The target is a metal-binding protein from Methylocystaceae, or possibly one domain of it: MSKSDVRIVVCVSCRDAGDPDRRPGEAFLAALRARLAERALDLTADQVECLAVCKRPATIALAGQGKWTYVIGDLTPAAVDDVIDSALRFAESENGIVAWKDRPVCFRKGVVSRTPPL

The starting binder is a nanobody, numbered sequentially along its chain: QVQLQESGGGLVQAGGSLRLSCAVSGSISSFILVGWYRQAPGKQREFVASITRKGRTYYRDSVKGRFTISRDNAKNTVYLQMNSLKPEDTAVYYCNALGPSESSSGSLEDYWGQGTQVTVSS

Here is the predicted structure of the unmutated complex.
């Protein structure tokens, strides 16, 4: 089966300020992957060792061919379904731009940056 | 309160067809995913099919090509057309919707129907 070209790239290297042995991105990625598998969703969950936003873990990038790339911070495992909602809306948009009124909370206040497609 | 009500289950011979319906109270458009799970006796509940707001569909591999999920926003209803039924499709089928939590603003919650029995005899 072909998969969506949308990727959710999770930074797994940033440490929790309150517990430096913890990496919030690892917990977020595990929860995200479990939820994606449960529903057979075709969104890809990748990891990376830094998105340069270590003050606000967990951090992800939403990316896809021909789409704007969004970096979103301050995520916890409780936000996994919001991220999935955001990724599905991102996937449905040809260039990745989602109208403000259609954005879940994490895709409004949590956006750190966006970058045009190459 | 969000309520999901399944109908259309029953007994059918292998190779036969059934259409399940799930009526959703309120607006079905408020849910990011609506779909179906099933549970056979002694087994864990498993995903069957889902459909997004924009009509993108997802299927468990074992039903792909035999089952078709669809939605009618005006009737607030999701359908599962089940063709070429096999005895291993025997289960209670549950409607499911993922959407805004009634108890916690800004979060999402799964909502479940009561289930409808599908029995496929050989």
């Amino acid at each position: 089966m072909s998969k969506s070209d949308v990727r959710i790239v999770v930074c797994v290297s940033c440490r929790d300020a309150g517990d430096p042995d913890r990496r919030p991105g690892e917990a977020f990625l595990a929860a995200l992957r479990a939820r994606l598998a449960e529903r057979a969703l075709d969104l890809t969950a990748d990891q990376v060792e830094c998105l340069a936003v270590c003050k606000r873990p967990a951090t992800i990038a939403l990316a896809g061919q021909g789409k704007w790339t969004y970096v979103i911070g301050d995520l916890t495992p409780a936000a996994v379904d919001d991220v999935i909602d955001s990724a599905l809306r991102f996937a449905e948009s040809e260039n990745g731009i989602v109208a403000w009124k259609d954005r879940p909370v994490c895709f409004r206040k949590g956006v750190v940056s966006r970058t045009p497609p190459l | 309160q969000v309520q999901l009500q399944e109908s259309g289950g029953g007994l059918v011979q292998a190779g036969g067809s059934l259409r399940l319906s799930c009526a959703v109270s309120g607006s079905i458009s408020s849910f990011i995913l609506v779909g179906w799970y099933r549970q056979a006796p002694g087994k864990q509940r498993e995903f069957v099919a889902s459909i997004t707001r924009k009509g993108r569909t997802y299927y468990r591999d074992s039903v792909k090509g035999r089952f078709t999920i669809s939605r009618d926003n005006a009737k607030n209803t999701v359908y599962l057309q089940m063709n070429s039924l096999k005895p291993e499709d025997t289960a209670v089928y549950y409607c499911n919707a993922l959407g805004p939590s009634e108890s916690s603003s800004g979060s999402l919650e799964d909502y479940w129907g009561q289930g409808t029995q599908v029995t496929v005899s050989s």

The site combines charged helical residues of the target (R35, R39, D81, D85, R89, E92) with its L88 and a loop carrying A40, L41 and D42. All structures and outcomes here are model predictions, untested by experiment. Every substitution is in the binder, and each mutant is built from and compared with the reference, the best design so far.

The first mutant combines I32L in CDR1 with R56N and Y58W in CDR2. I32 rests on target D85, R56 forms a salt bridge with target D42, and Y58 lies against target L41 and hydrogen-bonds to D42. Is the mutant a weaker or stronger partner?

Prediction: Much weaker, it appears. No reliable pose emerges. Losing the charge beside D42 may contribute, but the substitutions cannot be separated.

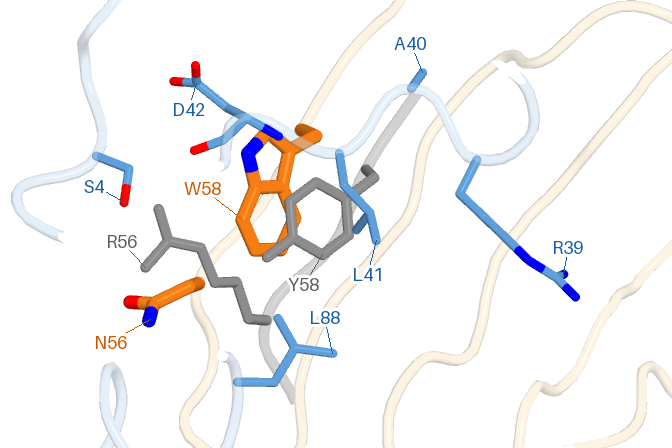
Y58W and R56N near target L41 and D42, with old side chains gray, new ones orange and target residues blue. Here and below, any dashes link polar atoms that lie close in one sampled model; some don't hold up in repeat predictions, and the text doesn't count them.

K54 in CDR2 leans on target E92. Were the binder to carry K54R, how would it fare?

Prediction: Likely on par with the reference, so K54 stays. Arginine adds a salt bridge to E92, but lysine may already supply the useful charge.

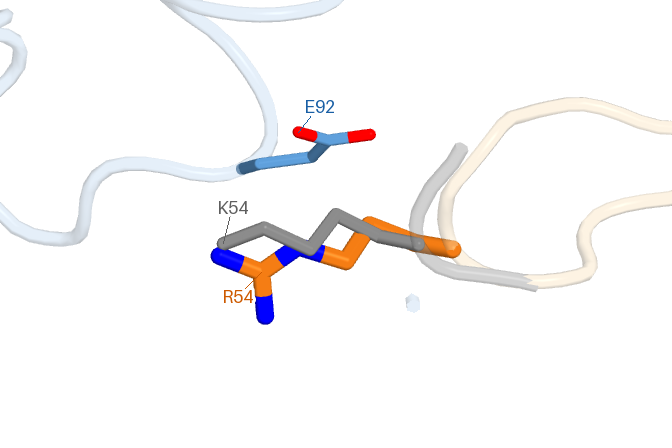
K54R beside target E92.

R56L and Y58K alter the residues facing target D42, while L98F replaces a CDR3 leucine touching target R39 and D81. Is it fair to claim that this mutant binds better?

Prediction: No, it binds worse, in a shifted pose. L56 has no lasting contact, K58 touches D42 and hydrogen-bonds to the target's A40 backbone, and F98 meets target R39 and L41. Binder R53 loses its salt bridge to target D85. The new contacts apparently fail to repay the losses.

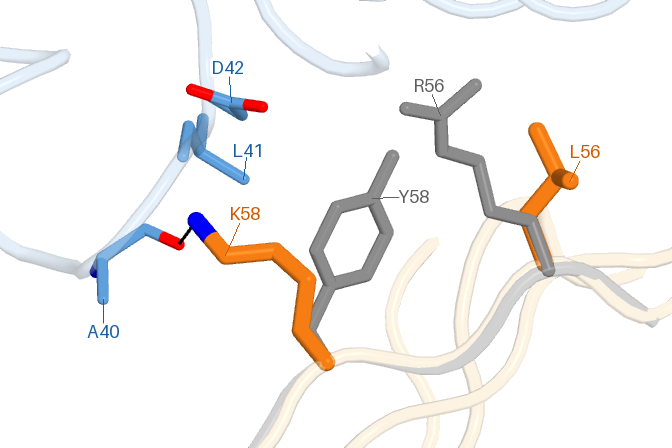
Y58K and R56L near target A40, L41 and D42, with the old binder laid onto the new pose.

R56T changes only the arginine paired with target D42. Would this mutant outcompete the reference?

Prediction: No, plausibly it would lose. T56 makes no stable contact, and binder Y58 also loses its hydrogen bond to D42. Arginine's reach and charge seem to secure this edge of the interface.

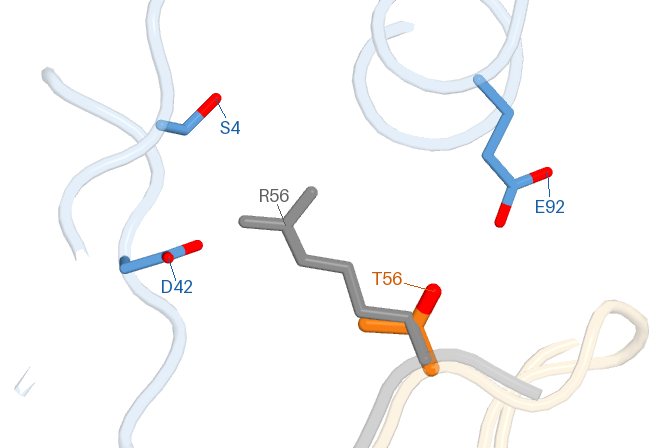
R56T with target S4, D42 and E92.

T52 in CDR2 grazes target E92. In CDR3, L108 rests on target D81, and D110 forms salt bridges with target R35 and R39. Do T52V, L108N and D110L together weaken the interaction?

Prediction: Yes, severely, leaving no dependable pose. Putting leucine where an acid met arginines is a plausible cause, though it is not isolated.

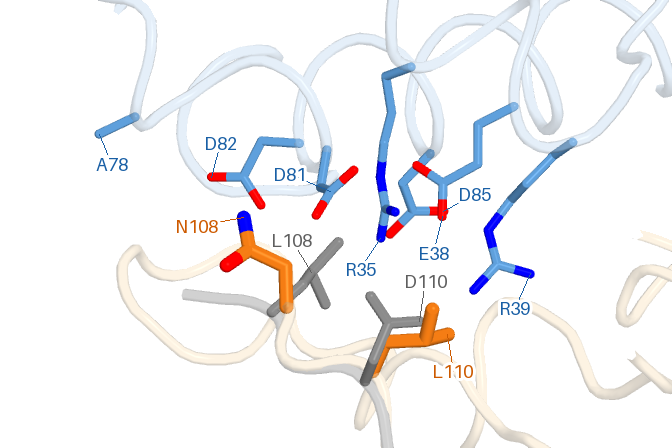
D110L and L108N near target R35, R39 and D81, laid onto the earlier pose.

L108H puts histidine in place of the leucine on target D81. Would it bind better or worse?

Prediction: Better, and it becomes the reference. H108 touches target D81, D82 and D85 and hydrogen-bonds to D85. Binder I32 gains target L88, although L33 slips off target R39 and R53 loses its bridge to D85. A ring that can both pack and donate hydrogen bonds probably suits this acidic patch.

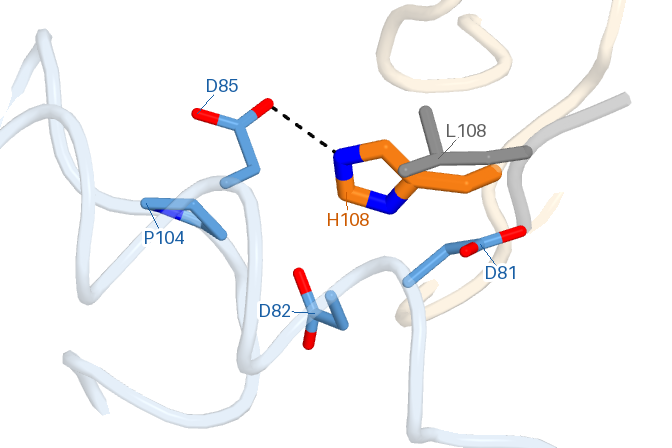
L108H with target D81, D82, D85 and P104.

Y58D replaces the tyrosine lying on target L41 and D42. Is this a weaker or stronger partner?

Prediction: Far weaker, it appears, with no credible pose. Aspartate removes the ring from L41 and probably repels D42.

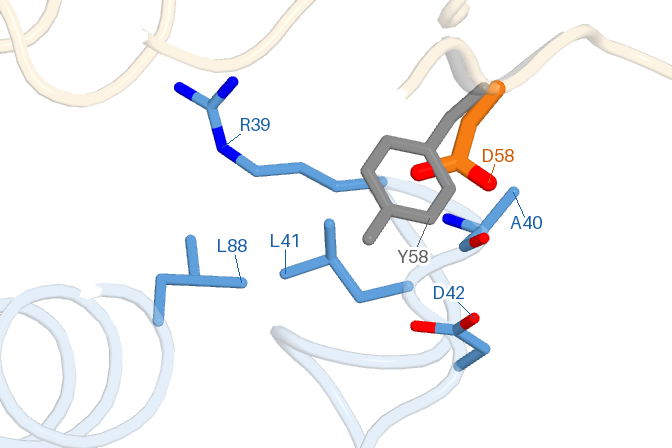
Y58D near target A40, L41 and D42, laid onto the earlier pose.

K54L swaps the lysine against target E92 for leucine. How would the binder fare?

Prediction: Likely worse than the reference. Leucine still touches E92. Since arginine was tolerated, positive charge seems to matter here beyond simple contact.

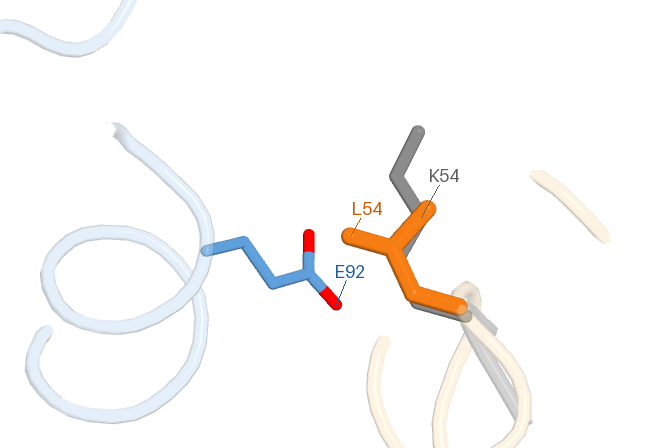
K54L beside target E92.

Y58F removes the hydroxyl that bonds to target D42. With it come P100R and S105G in CDR3, where proline has no persistent contact and serine just brushes target V105. Does the claim that this mutant binds better hold?

Prediction: Yes, it binds better, and all three substitutions carry forward. F58 settles on target A40 and L41, R100 hydrogen-bonds to the target's R103 backbone, and G105 makes no steady contact. The hydroxyl looks dispensable, but no single change can take the credit.

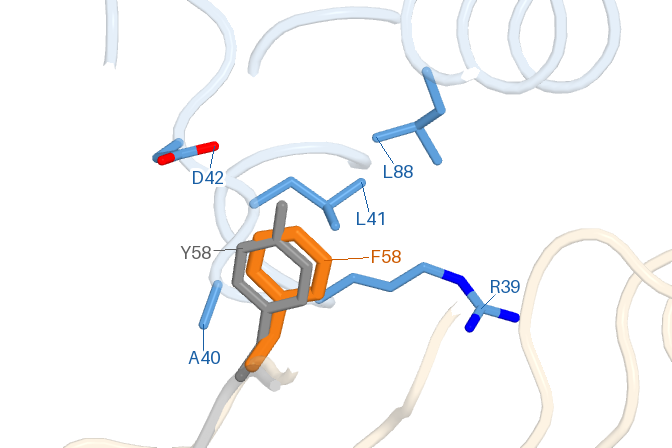
Y58F near target A40, L41 and D42.

L33 in CDR1 sits against target R39, L41 and L88. Would L33W outcompete the reference?

Prediction: No, plausibly it would lose by a wide margin. W33 touches target R39, L41 and I84 but not L88. Binder I32 also loses L88, and D110 its salt bridge to R39. The large ring probably crowds its neighbours out of place.

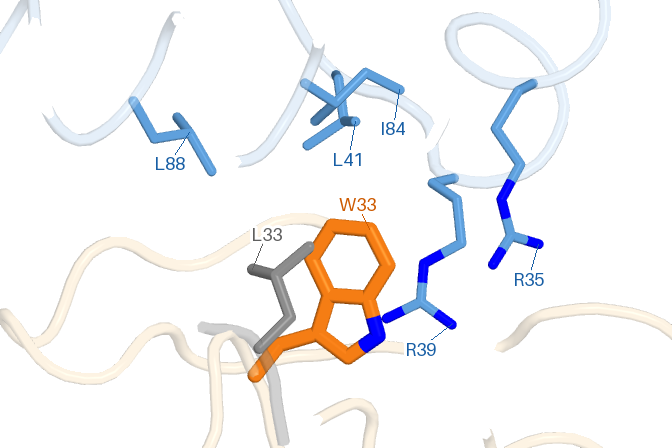
L33W among target R35, R39, L41, I84 and L88.

I32 now covers target D85 and L88, S107 in CDR3 skims target D82, and H108 hydrogen-bonds to D82 and D85. Do I32P, S107T and H108L weaken the interaction?

Prediction: Yes, they weaken it. P32 keeps only D85, T107 remains peripheral, and L108 packs without hydrogen bonds. Binder R100 trades its backbone bond for a salt bridge to D82. The decline fits the earlier advantage of histidine over leucine, though the other changes may contribute.

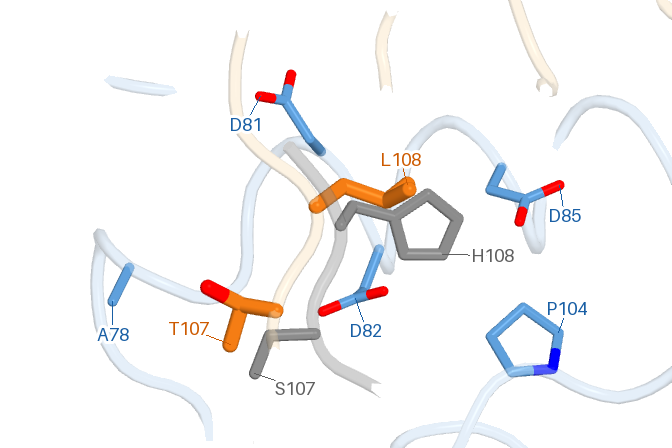
H108L and S107T near target A78, D81, D82 and D85.

I32R brings a positive charge to the position touching target D85 and L88. Would it bind better or worse?

Prediction: Far worse than the reference, with no trustworthy pose. Despite the nearby acid, a long charged side chain may fit poorly against L88 and be repelled by target R89.

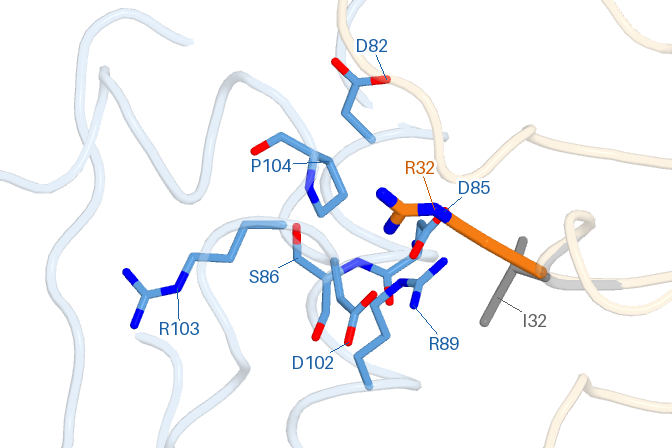
I32R near target D85, R89 and R103, laid onto the earlier pose.

I32Y, L98D and S107Q alter residues that respectively touch target D85 and L88, rest on target R39 and D81, and graze target D82. Is this a weaker or stronger partner?

Prediction: Much weaker, it appears, and no pose is convincing. Tyrosine may be too bulky, and D98 could repel D81, but neither effect is isolated.

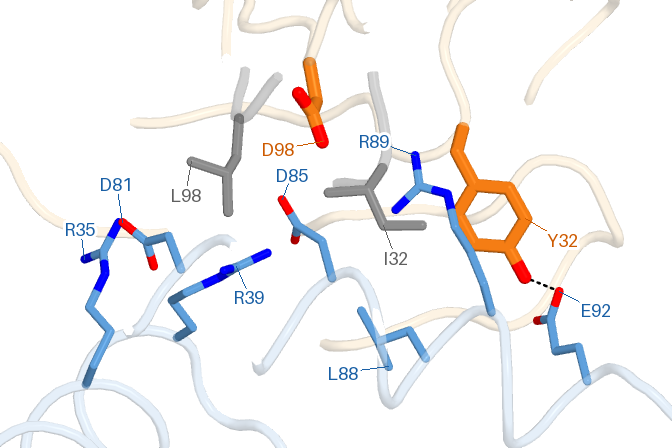
I32Y and L98D near target R39, D81, D85 and L88.

L33 contacts target R39, L41 and L88, while S107 borders the acidic patch bonded by H108. With L33F, S107E and H108F, how would the binder fare?

Prediction: Likely far worse, with no reliable placement. Each change is suspect: extra bulk at 33, an acid near target D82, and a ring at 108 that cannot donate hydrogen bonds.

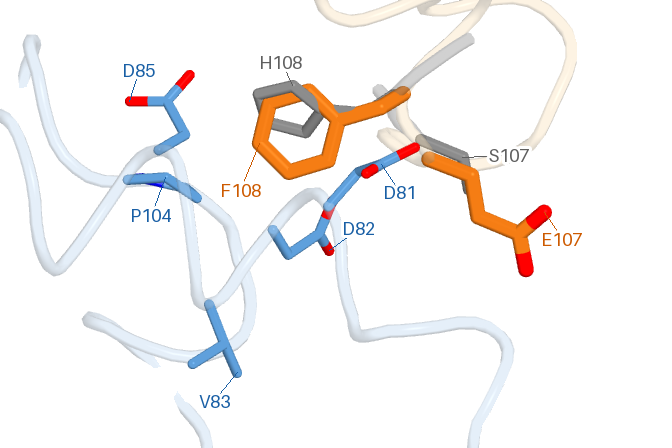
H108F and S107E near target D81, D82 and D85, laid onto the earlier pose.

T52 hardly reaches target E92, R100 bonds to the target's R103 backbone, and H108 to target D82 and D85. Can one claim that T52L, R100L and H108L improve binding?

Prediction: No, the mutant binds worse. L52 meets target L88 and L100 spreads over target R89 and D102 to P104, but L108 retains only D82. Framework Y37 and F47 of the binder lose target E38. Added nonpolar contact apparently does not replace the lost hydrogen bonds.

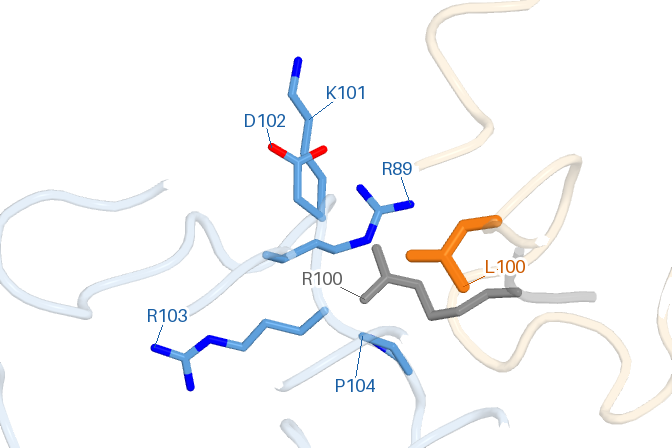
R100L near target R89, D102, R103 and P104, with the old binder laid onto the new pose.

I32 packs against target D85 and L88. In CDR3, N96 hydrogen-bonds to target R39, and D110 pairs with target R35 and R39. Would a mutant with I32N, N96Q and D110I outcompete the reference?

Prediction: No, plausibly it would lose heavily, and its pose is unresolved. Disturbing nonpolar packing and the polar partners of R39 together could explain this, with each share unknown.

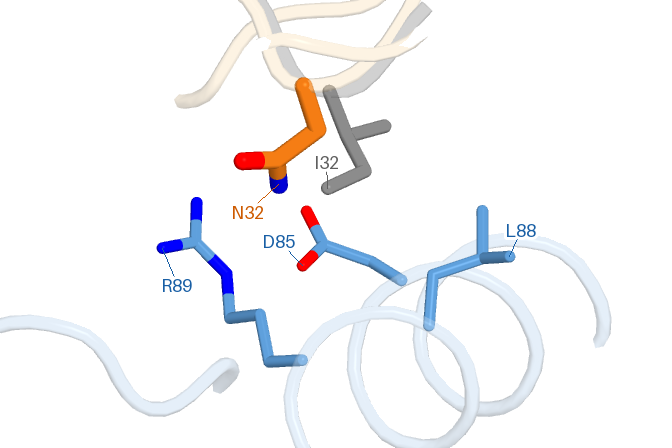
I32N near target D85, L88 and R89, laid onto the earlier pose.

The best design carries Y58F, P100R, S105G and L108H. It is predicted to bind far better than the start, with moderate confidence in its interface: QVQLQESGGGLVQAGGSLRLSCAVSGSISSFILVGWYRQAPGKQREFVASITRKGRTFYRDSVKGRFTISRDNAKNTVYLQMNSLKPEDTAVYYCNALGRSESSGGSHEDYWGQGTQVTVSS

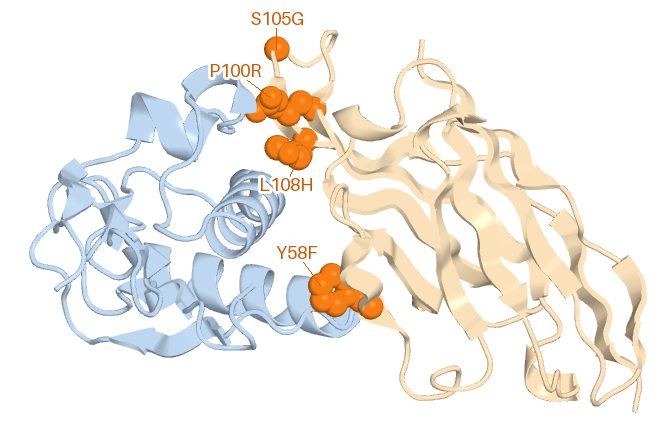
The final complex, target pale blue and binder pale orange, with side chains that differ from the start as orange spheres.

The predictions favor medium-sized aliphatic residues at binder positions 32 and 33 against target L88 and L41, and an uncharged ring such as phenylalanine at 58. Around them they favor complementary polar groups: arginine at 56 for target D42, lysine or arginine at 54 for target E92, and histidine at 108 for the target's D81, D82 and D85 patch. N96, L98 and D110 around target R39, and R100 at the target's R103 backbone, also look worth keeping, though they were only changed in combinations. The predictions argue against large rings at 33, arginine at 32, an acid at 58, and removing the positive charge at 54 or 56.